User: The target is UPF0102 protein F8O02_04665 from Actinomycetes: MTTTDTTTSQPPAAASPPPDPTTSRAGGPRVALGPRGEEHAAHWLRDIGYEILDRNWRSGREGEIDIIARDGDCLVFVEVKTRAGTRHGTPFEAIDDRKRRRLRRLIGRWLQQRETAWPGPVRLDAIGVRLLTDGLVIEHRRGV

The starting antibody Fv, numbered sequentially along each chain, is: VH: QITLKESGPTLVKPTQTLTLTCTFSGFSLSIFGIEISWIRQPPGKALEWLASIDNIDVKYYNPSLKSRLTVTKDTSKNQVVLTMTNMDPVDTATYYCARGYYDYIDYWGQGTLVTVSS VL: DIQMTQSPSSLSTSVGDRVTITCRASQDVLKYLAWYQQKPGKAPKLLIYDASKLASGVASRFSGSGSGTDFTFTISSLQPEDVATYFCQQDFGTDPTFGQGTKLEIK

Backbone model:
Amino acid sequence: MTTTDTTTSQPPAAASPPPDPTTSRAGGPRVALGPRGEEHAAHWLRDIGYEILDRNWRSGREGEIDIIARDGDCLVFVEVKTRAGTRHGTPFEAIDDRKRRRLRRLIGRWLQQRETAWPGPVRLDAIGVRLLTDGLVIEHRRGV
Amino acid sequence: QITLKESGPTLVKPTQTLTLTCTFSGFSLSIFGIEISWIRQPPGKALEWLASIDNIDVKYYNPSLKSRLTVTKDTSKNQVVLTMTNMDPVDTATYYCARGYYDYIDYWGQGTLVTVSS
Amino acid sequence: DIQMTQSPSSLSTSVGDRVTITCRASQDVLKYLAWYQQKPGKAPKLLIYDASKLASGVASRFSGSGSGTDFTFTISSLQPEDVATYFCQQDFGTDPTFGQGTKLEIK
Repeated sequence: MTTTDTTTSQPPAAASPPPDPTTSRAGGPRVALGPRGEEHAAHWLRDIGYEILDRNWRSGREGEIDIIARDGDCLVFVEVKTRAGTRHGTPFEAIDDRKRRRLRRLIGRWLQQRETAWPGPVRLDAIGVRLLTDGLVIEHRRGV
Repeated sequence: QITLKESGPTLVKPTQTLTLTCTFSGFSLSIFGIEISWIRQPPGKALEWLASIDNIDVKYYNPSLKSRLTVTKDTSKNQVVLTMTNMDPVDTATYYCARGYYDYIDYWGQGTLVTVSS
Repeated sequence: DIQMTQSPSSLSTSVGDRVTITCRASQDVLKYLAWYQQKPGKAPKLLIYDASKLASGVASRFSGSGSGTDFTFTISSLQPEDVATYFCQQDFGTDPTFGQGTKLEIK
């Protein structure tokens, strides 16, 4: 099941002093896009009622899961992709099939490490964050 | 209680298309983490993975055979179907369908021997 | 494509003996390796996953060890019902690949 939620959710320069439009915004897309995008995705998830359980969980050299959260009784693993863009830019791109298969392995590893088995449904979501000069666009696909 | 069973022809002529059906029970293919795989074993030789299909219809194919393979599913019938084109005597093998859960294969069908001969 | 090479290709030994089979991966697969048992005319059966974890219902005489590229499967005391072919499978790459198998017989 896949749904698209698009909103103009802009935490204003949350981690730093108000950005200088000519300096911070001009350099924003080239400066730390990934961490900024992931922070926006986490805020978006909390705003829509998800409970964040963990972030940047790593399984050695096998890879990383960006966000682990709960959506009610569903355990949700979230891949975040951040890019610079325009308000009318390219539509959200799904996770490529190889990356998706690696994420499913990582999810299995995470589940195996829990003290008790997770009894409910499990889901993989994808969030695209497009950072604009003066805002952002979030696209959220459930069940990818 | 989990079972998988392969069905289809046991004798195929060279150049023909093979169609095999895997009918399974005791689980739902709609569950996250589950895949159905097709794996073959020529007599006396190693197992060779052919194709897989997962719970949201993403398909994976052995690159050396990709042009000859198609895998599909019908979740309502608990079936997965493999099609392999242009069969050759070297394709003679026992064909298995199997369930993977997060990529470990935990249940196998009994297999069906397919002989390719004129 | 990750190639899996098993050694030996066949082995004949006595009831009660310790049996050791090795599997080498062509590249690092961390601990993501499974061992299967296949008796003649039967489908494979999962014995070991994650290199060393025993699958449900599998006898404790079976064990596995290793990581990276070199893995070992052991039967601590061979029983008559253990006559089978054993093979490894890597679960690290996107495409699963299998060892060629080790045929185990009793003298």

Where is the site?

Expert: It centres on the target's arginine-rich helical stretch from D97 to L111, including hydrophobic I107, with E62, V122 and L124 on nearby strands. All structures and binding outcomes here are computed predictions, not measurements.

User: Would heavy-chain D to E at position 54 make the binder better?

Expert: Probably, yes. D54 forms a salt bridge with target R100, while E54 bridges both R100 and R104, plausibly through its longer reach. This variant becomes the incumbent, the best design so far, on which further mutations build.

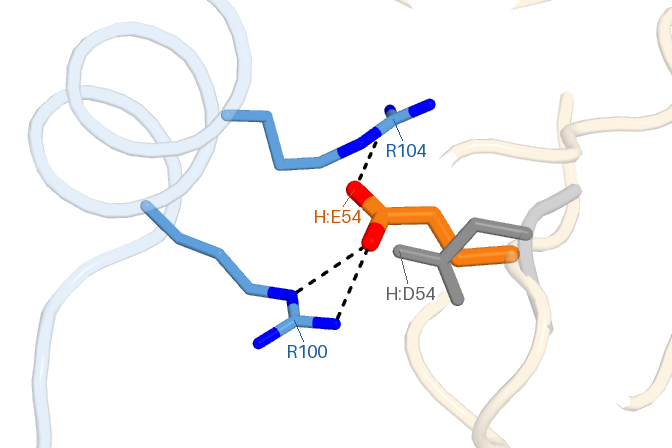
Heavy-chain D to E at position 54 beside target R100 and R104, with the old side chain gray, the new orange and target residues blue. Here and below, any dashes link polar atoms that lie close in one sampled model; some don't hold up in repeat predictions, and the text doesn't count them.

User: Does predicted affinity rise or fall with heavy-chain I to A at position 56 and D to F at 103, plus light-chain F to Y at 92?

Expert: Predicted affinity rises, and all three are kept. Heavy-chain F103 trades a salt bridge with target R105 for packing against R105, G108 and Q112. Light-chain Y92 settles against target R102, while heavy-chain A56 largely withdraws from target T2, R100 and V144. No single mutation can take the credit.

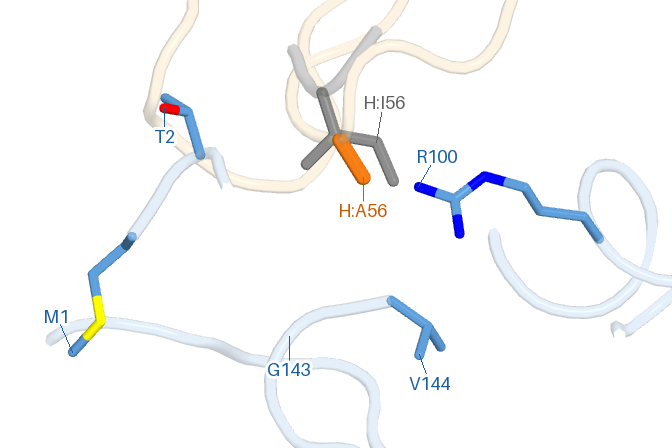
Heavy-chain I to A at position 56, with target T2, R100 and V144.

User: Is weaker binding predicted for heavy-chain F to E at position 103 with light-chain Y to D at 92?

Expert: No, comparable binding is predicted, so the incumbent stays. Heavy-chain E103 still touches target R105 but leaves G108 and Q112. Light-chain D92 replaces packing against target R102 with a backbone hydrogen bond. Extra negative charge near arginines may offset the lost rings.

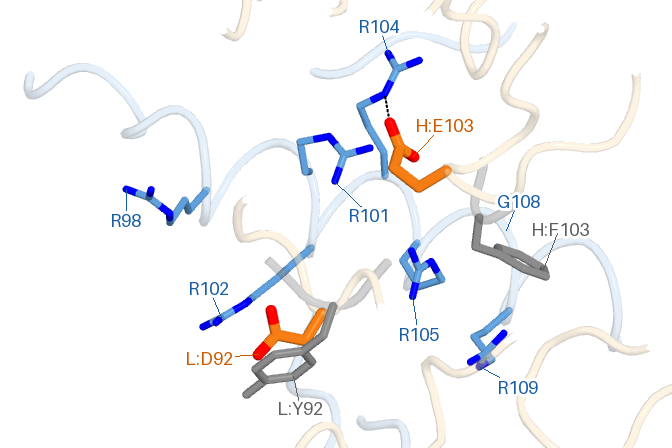
Heavy-chain F to E at position 103 and light-chain Y to D at 92, with target R102, R105 and G108.

User: Would heavy-chain Y to F at position 102 with light-chain V to I at 29 help?

Expert: Probably, yes, and both carry forward. Heavy-chain F102 loses contact with target R104 but stays against I107, G108 and L111, a nonpolar patch that may prefer a ring without a hydroxyl. Light-chain position 29 has no persistent target contact either way, though it could act indirectly.

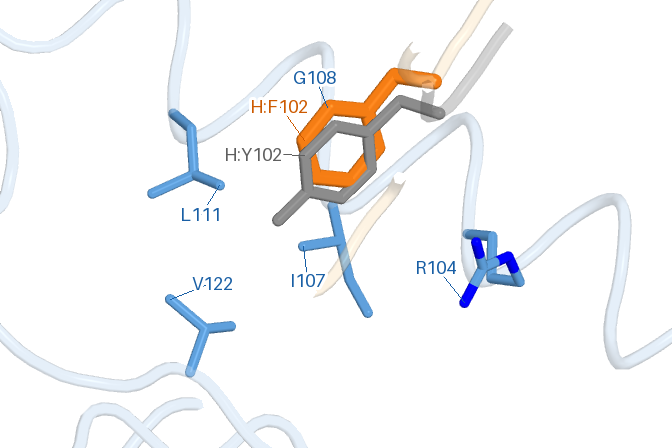
Heavy-chain Y to F at position 102, with target I107, G108 and L111.

User: Tell me whether heavy-chain F to L at position 32 with Y to F at 60 gains or loses predicted affinity.

Expert: It is predicted to lose a great deal and is dropped. Heavy-chain L32 touches target R123 instead of L124, and heavy-chain F60 loses target R101. Heavy-chain E54 and N55 also release target R104, which may explain the size of the loss.

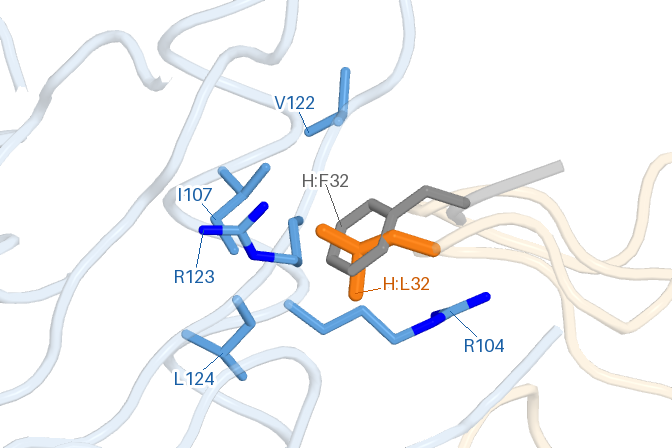
Heavy-chain F to L at position 32, with target I107, V122, R123 and L124.

User: Is weaker binding expected from light-chain Y to L at position 92, G to S at 93 and T to V at 94?

Expert: Yes, weaker binding is expected, so the incumbent holds. Light-chain L92 picks up target E62, light-chain S93 remains peripheral, and light-chain V94 keeps target R101 but loses D97. Light-chain D91 loses its salt bridge to target R101, perhaps outweighing a new one between light-chain D95 and target R98.

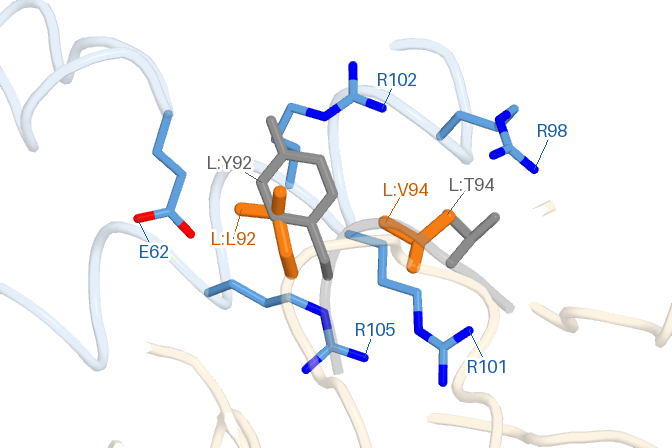
Light-chain T to V at position 94 and Y to L at 92 near target E62 and R101, with the old binder overlaid on the new pose.

User: Would heavy-chain S to T at position 30, E to D at 54 and A to V at 56 improve things?

Expert: Probably not; the design looks unchanged, and none is kept. Heavy-chain position 30 stays off the target and 56 only grazes it. Heavy-chain D54 loses packing against target R104 yet bridges both R100 and R104, so the shorter acid seems adequate in this company.

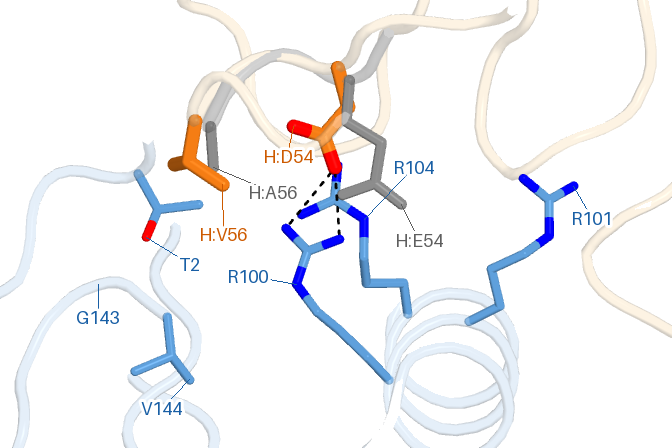
Heavy-chain E to D at position 54 and A to V at 56, with target R100, R104 and V144.

User: Does heavy-chain F to W at position 102 with F to E at 103 gain or lose modelled affinity?

Expert: It loses predicted affinity and is discarded. Heavy-chain W102 adds target V122, but heavy-chain E103 gives up target R105, G108 and R109. The pose shifts, possibly to fit the larger ring, and light-chain D50 loses its salt bridge to target R109.

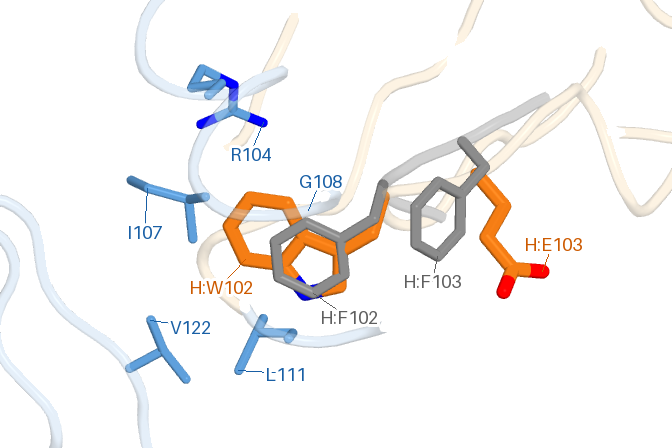
Heavy-chain F to W at position 102 and F to E at 103 near target I107, L111 and V122, with the old binder overlaid on the new pose.

User: Is weaker binding expected from heavy-chain Y to M at position 60, plus light-chain K to S at 31 and D to R at 50?

Expert: Yes, weaker binding is predicted, and the incumbent stands. The binder shifts, with heavy-chain M60 exchanging target D97 for R98. Light-chain position 31 stays out of contact. Light-chain R50 reaches target Q112 but forfeits the R109 salt bridge, and its positive charge probably suits this surface poorly.

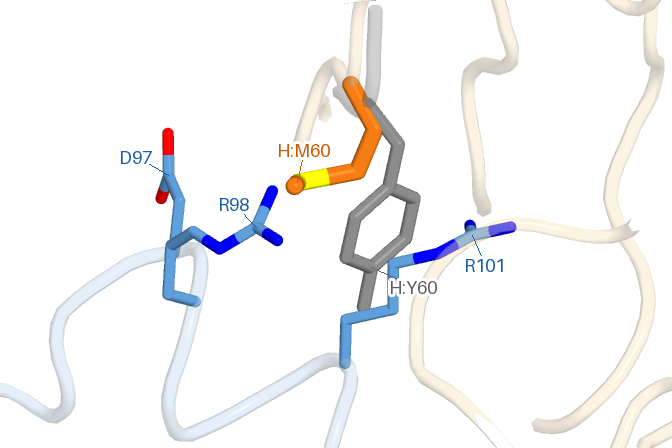
Heavy-chain Y to M at position 60 near target D97, R98 and R101, with the old binder overlaid on the new pose.

User: Would light-chain Y to L at position 49 make the binder better?

Expert: Probably not; it looks unchanged and is not adopted. This framework tyrosine only brushes target Q112, and leucine makes no lasting contact. Losses elsewhere, including light-chain contacts with target R61, apparently cost little.

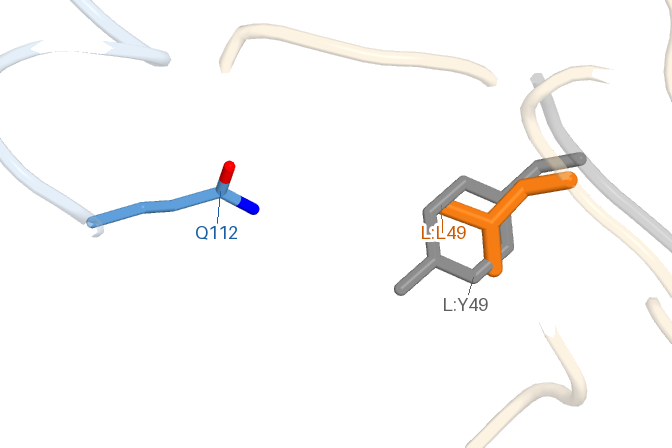
Light-chain Y to L at position 49, with target Q112.

User: Tell me whether heavy-chain G to F at position 100 with light-chain P to S at 96 gains or loses computed affinity.

Expert: It gains predicted affinity and becomes the incumbent. Neither original residue steadily touches the target, and afterwards only heavy-chain F100 grazes target R101, so direct contacts explain little. The loops may adjust, since heavy-chain F103 gains packing against target Q112 and light-chain Y92 a hydrogen bond to target R102.

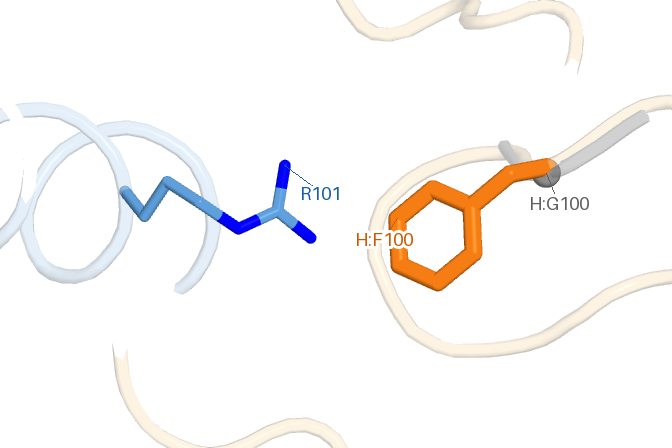
Heavy-chain G to F at position 100, with target R101.

User: Is weaker binding predicted for heavy-chain N to S at position 55 and Y to R at 60?

Expert: Yes, that is the prediction, so neither is kept. Heavy-chain S55 loses the hydrogen bond to target R104. Heavy-chain R60 leaves target D97 and puts positive charge beside target R101, where repulsion is likely.

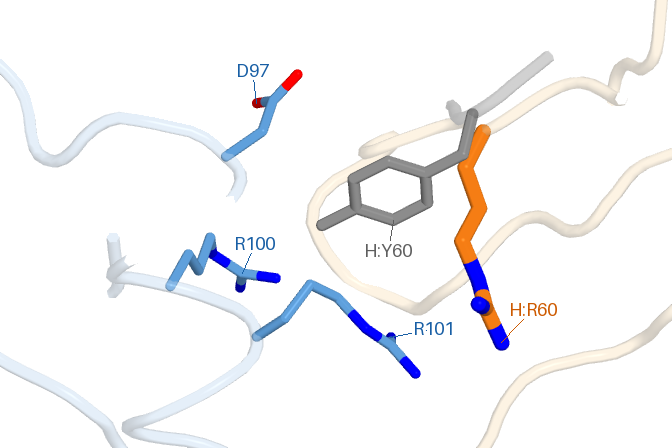
Heavy-chain Y to R at position 60, with target D97, R100 and R101.

User: Would light-chain Y to K at position 32 and Y to Q at 92 help?

Expert: Probably not; the variant looks worse and is set aside. Light-chain K32 gains a salt bridge to target E62 but loses the ring's packing against R102 and R105. Light-chain Q92 loses the hydrogen bond to target R102. The new charge pairing seems insufficient compensation.

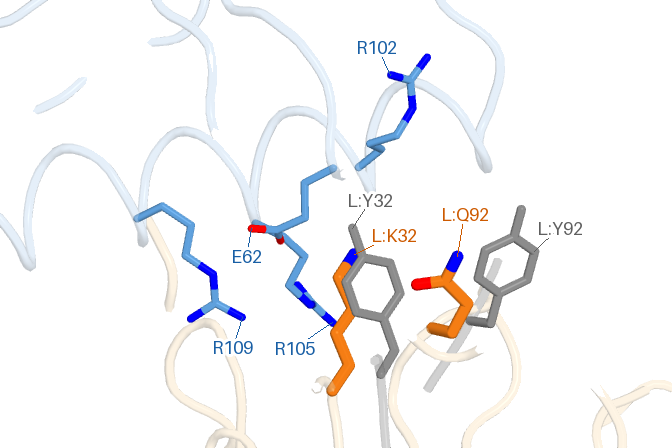
Light-chain Y to K at position 32 and Y to Q at 92, with target E62, R102 and R105.

User: Does modelled affinity rise or fall with heavy-chain E to Q at position 54 and F to N at 103?

Expert: Predicted affinity falls sharply, so the incumbent remains. Uncharged heavy-chain Q54 loses the salt bridges to target R100 and R104, while heavy-chain N103 retains target R105 but loses G108, R109 and Q112. Either mutation could drive the decline.

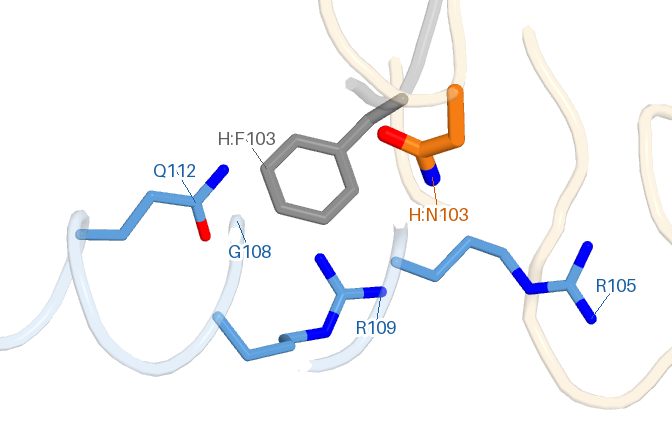
Heavy-chain F to N at position 103, with target R105, G108, R109 and Q112.

User: Which design is best overall?

Expert: The incumbent, predicted to be far better than the start, carries heavy-chain E54, A56, F100, F102 and F103 with light-chain I29, Y92 and S96: VH: QITLKESGPTLVKPTQTLTLTCTFSGFSLSIFGIEISWIRQPPGKALEWLASIENADVKYYNPSLKSRLTVTKDTSKNQVVLTMTNMDPVDTATYYCARFYFFYIDYWGQGTLVTVSS VL: DIQMTQSPSSLSTSVGDRVTITCRASQDILKYLAWYQQKPGKAPKLLIYDASKLASGVASRFSGSGSGTDFTFTISSLQPEDVATYFCQQDYGTDSTFGQGTKLEIK

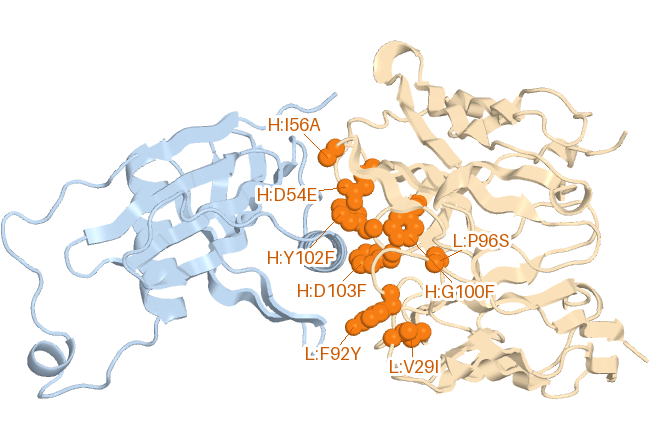
The final complex, with the target pale blue, the binder pale orange and side chains differing from the start as orange spheres.

User: What does this target want from a binder?

Expert: The predictions favor acids facing its arginines: heavy-chain E35 and E54 toward target R100, R101 and R104, and light-chain D50 and D91 toward target R101, R105 and R109. They also favor keeping heavy-chain N55 hydrogen-bonded to target R104.

Aromatic rings supply the packing. Heavy-chain F32 and F102 cover the hydrophobic patch around target I107, while heavy-chain Y60 and F103 and light-chain Y32 lie against arginines. Most were changed in combination, so their individual contributions are uncertain, and heavy-chain F103 is replaceable in one such variant.

The predictions disfavor variants that neutralize heavy-chain 54, enlarge heavy-chain 102 to tryptophan, remove the ring at position 32 of either chain, or put arginine at heavy-chain 60 or light-chain 50.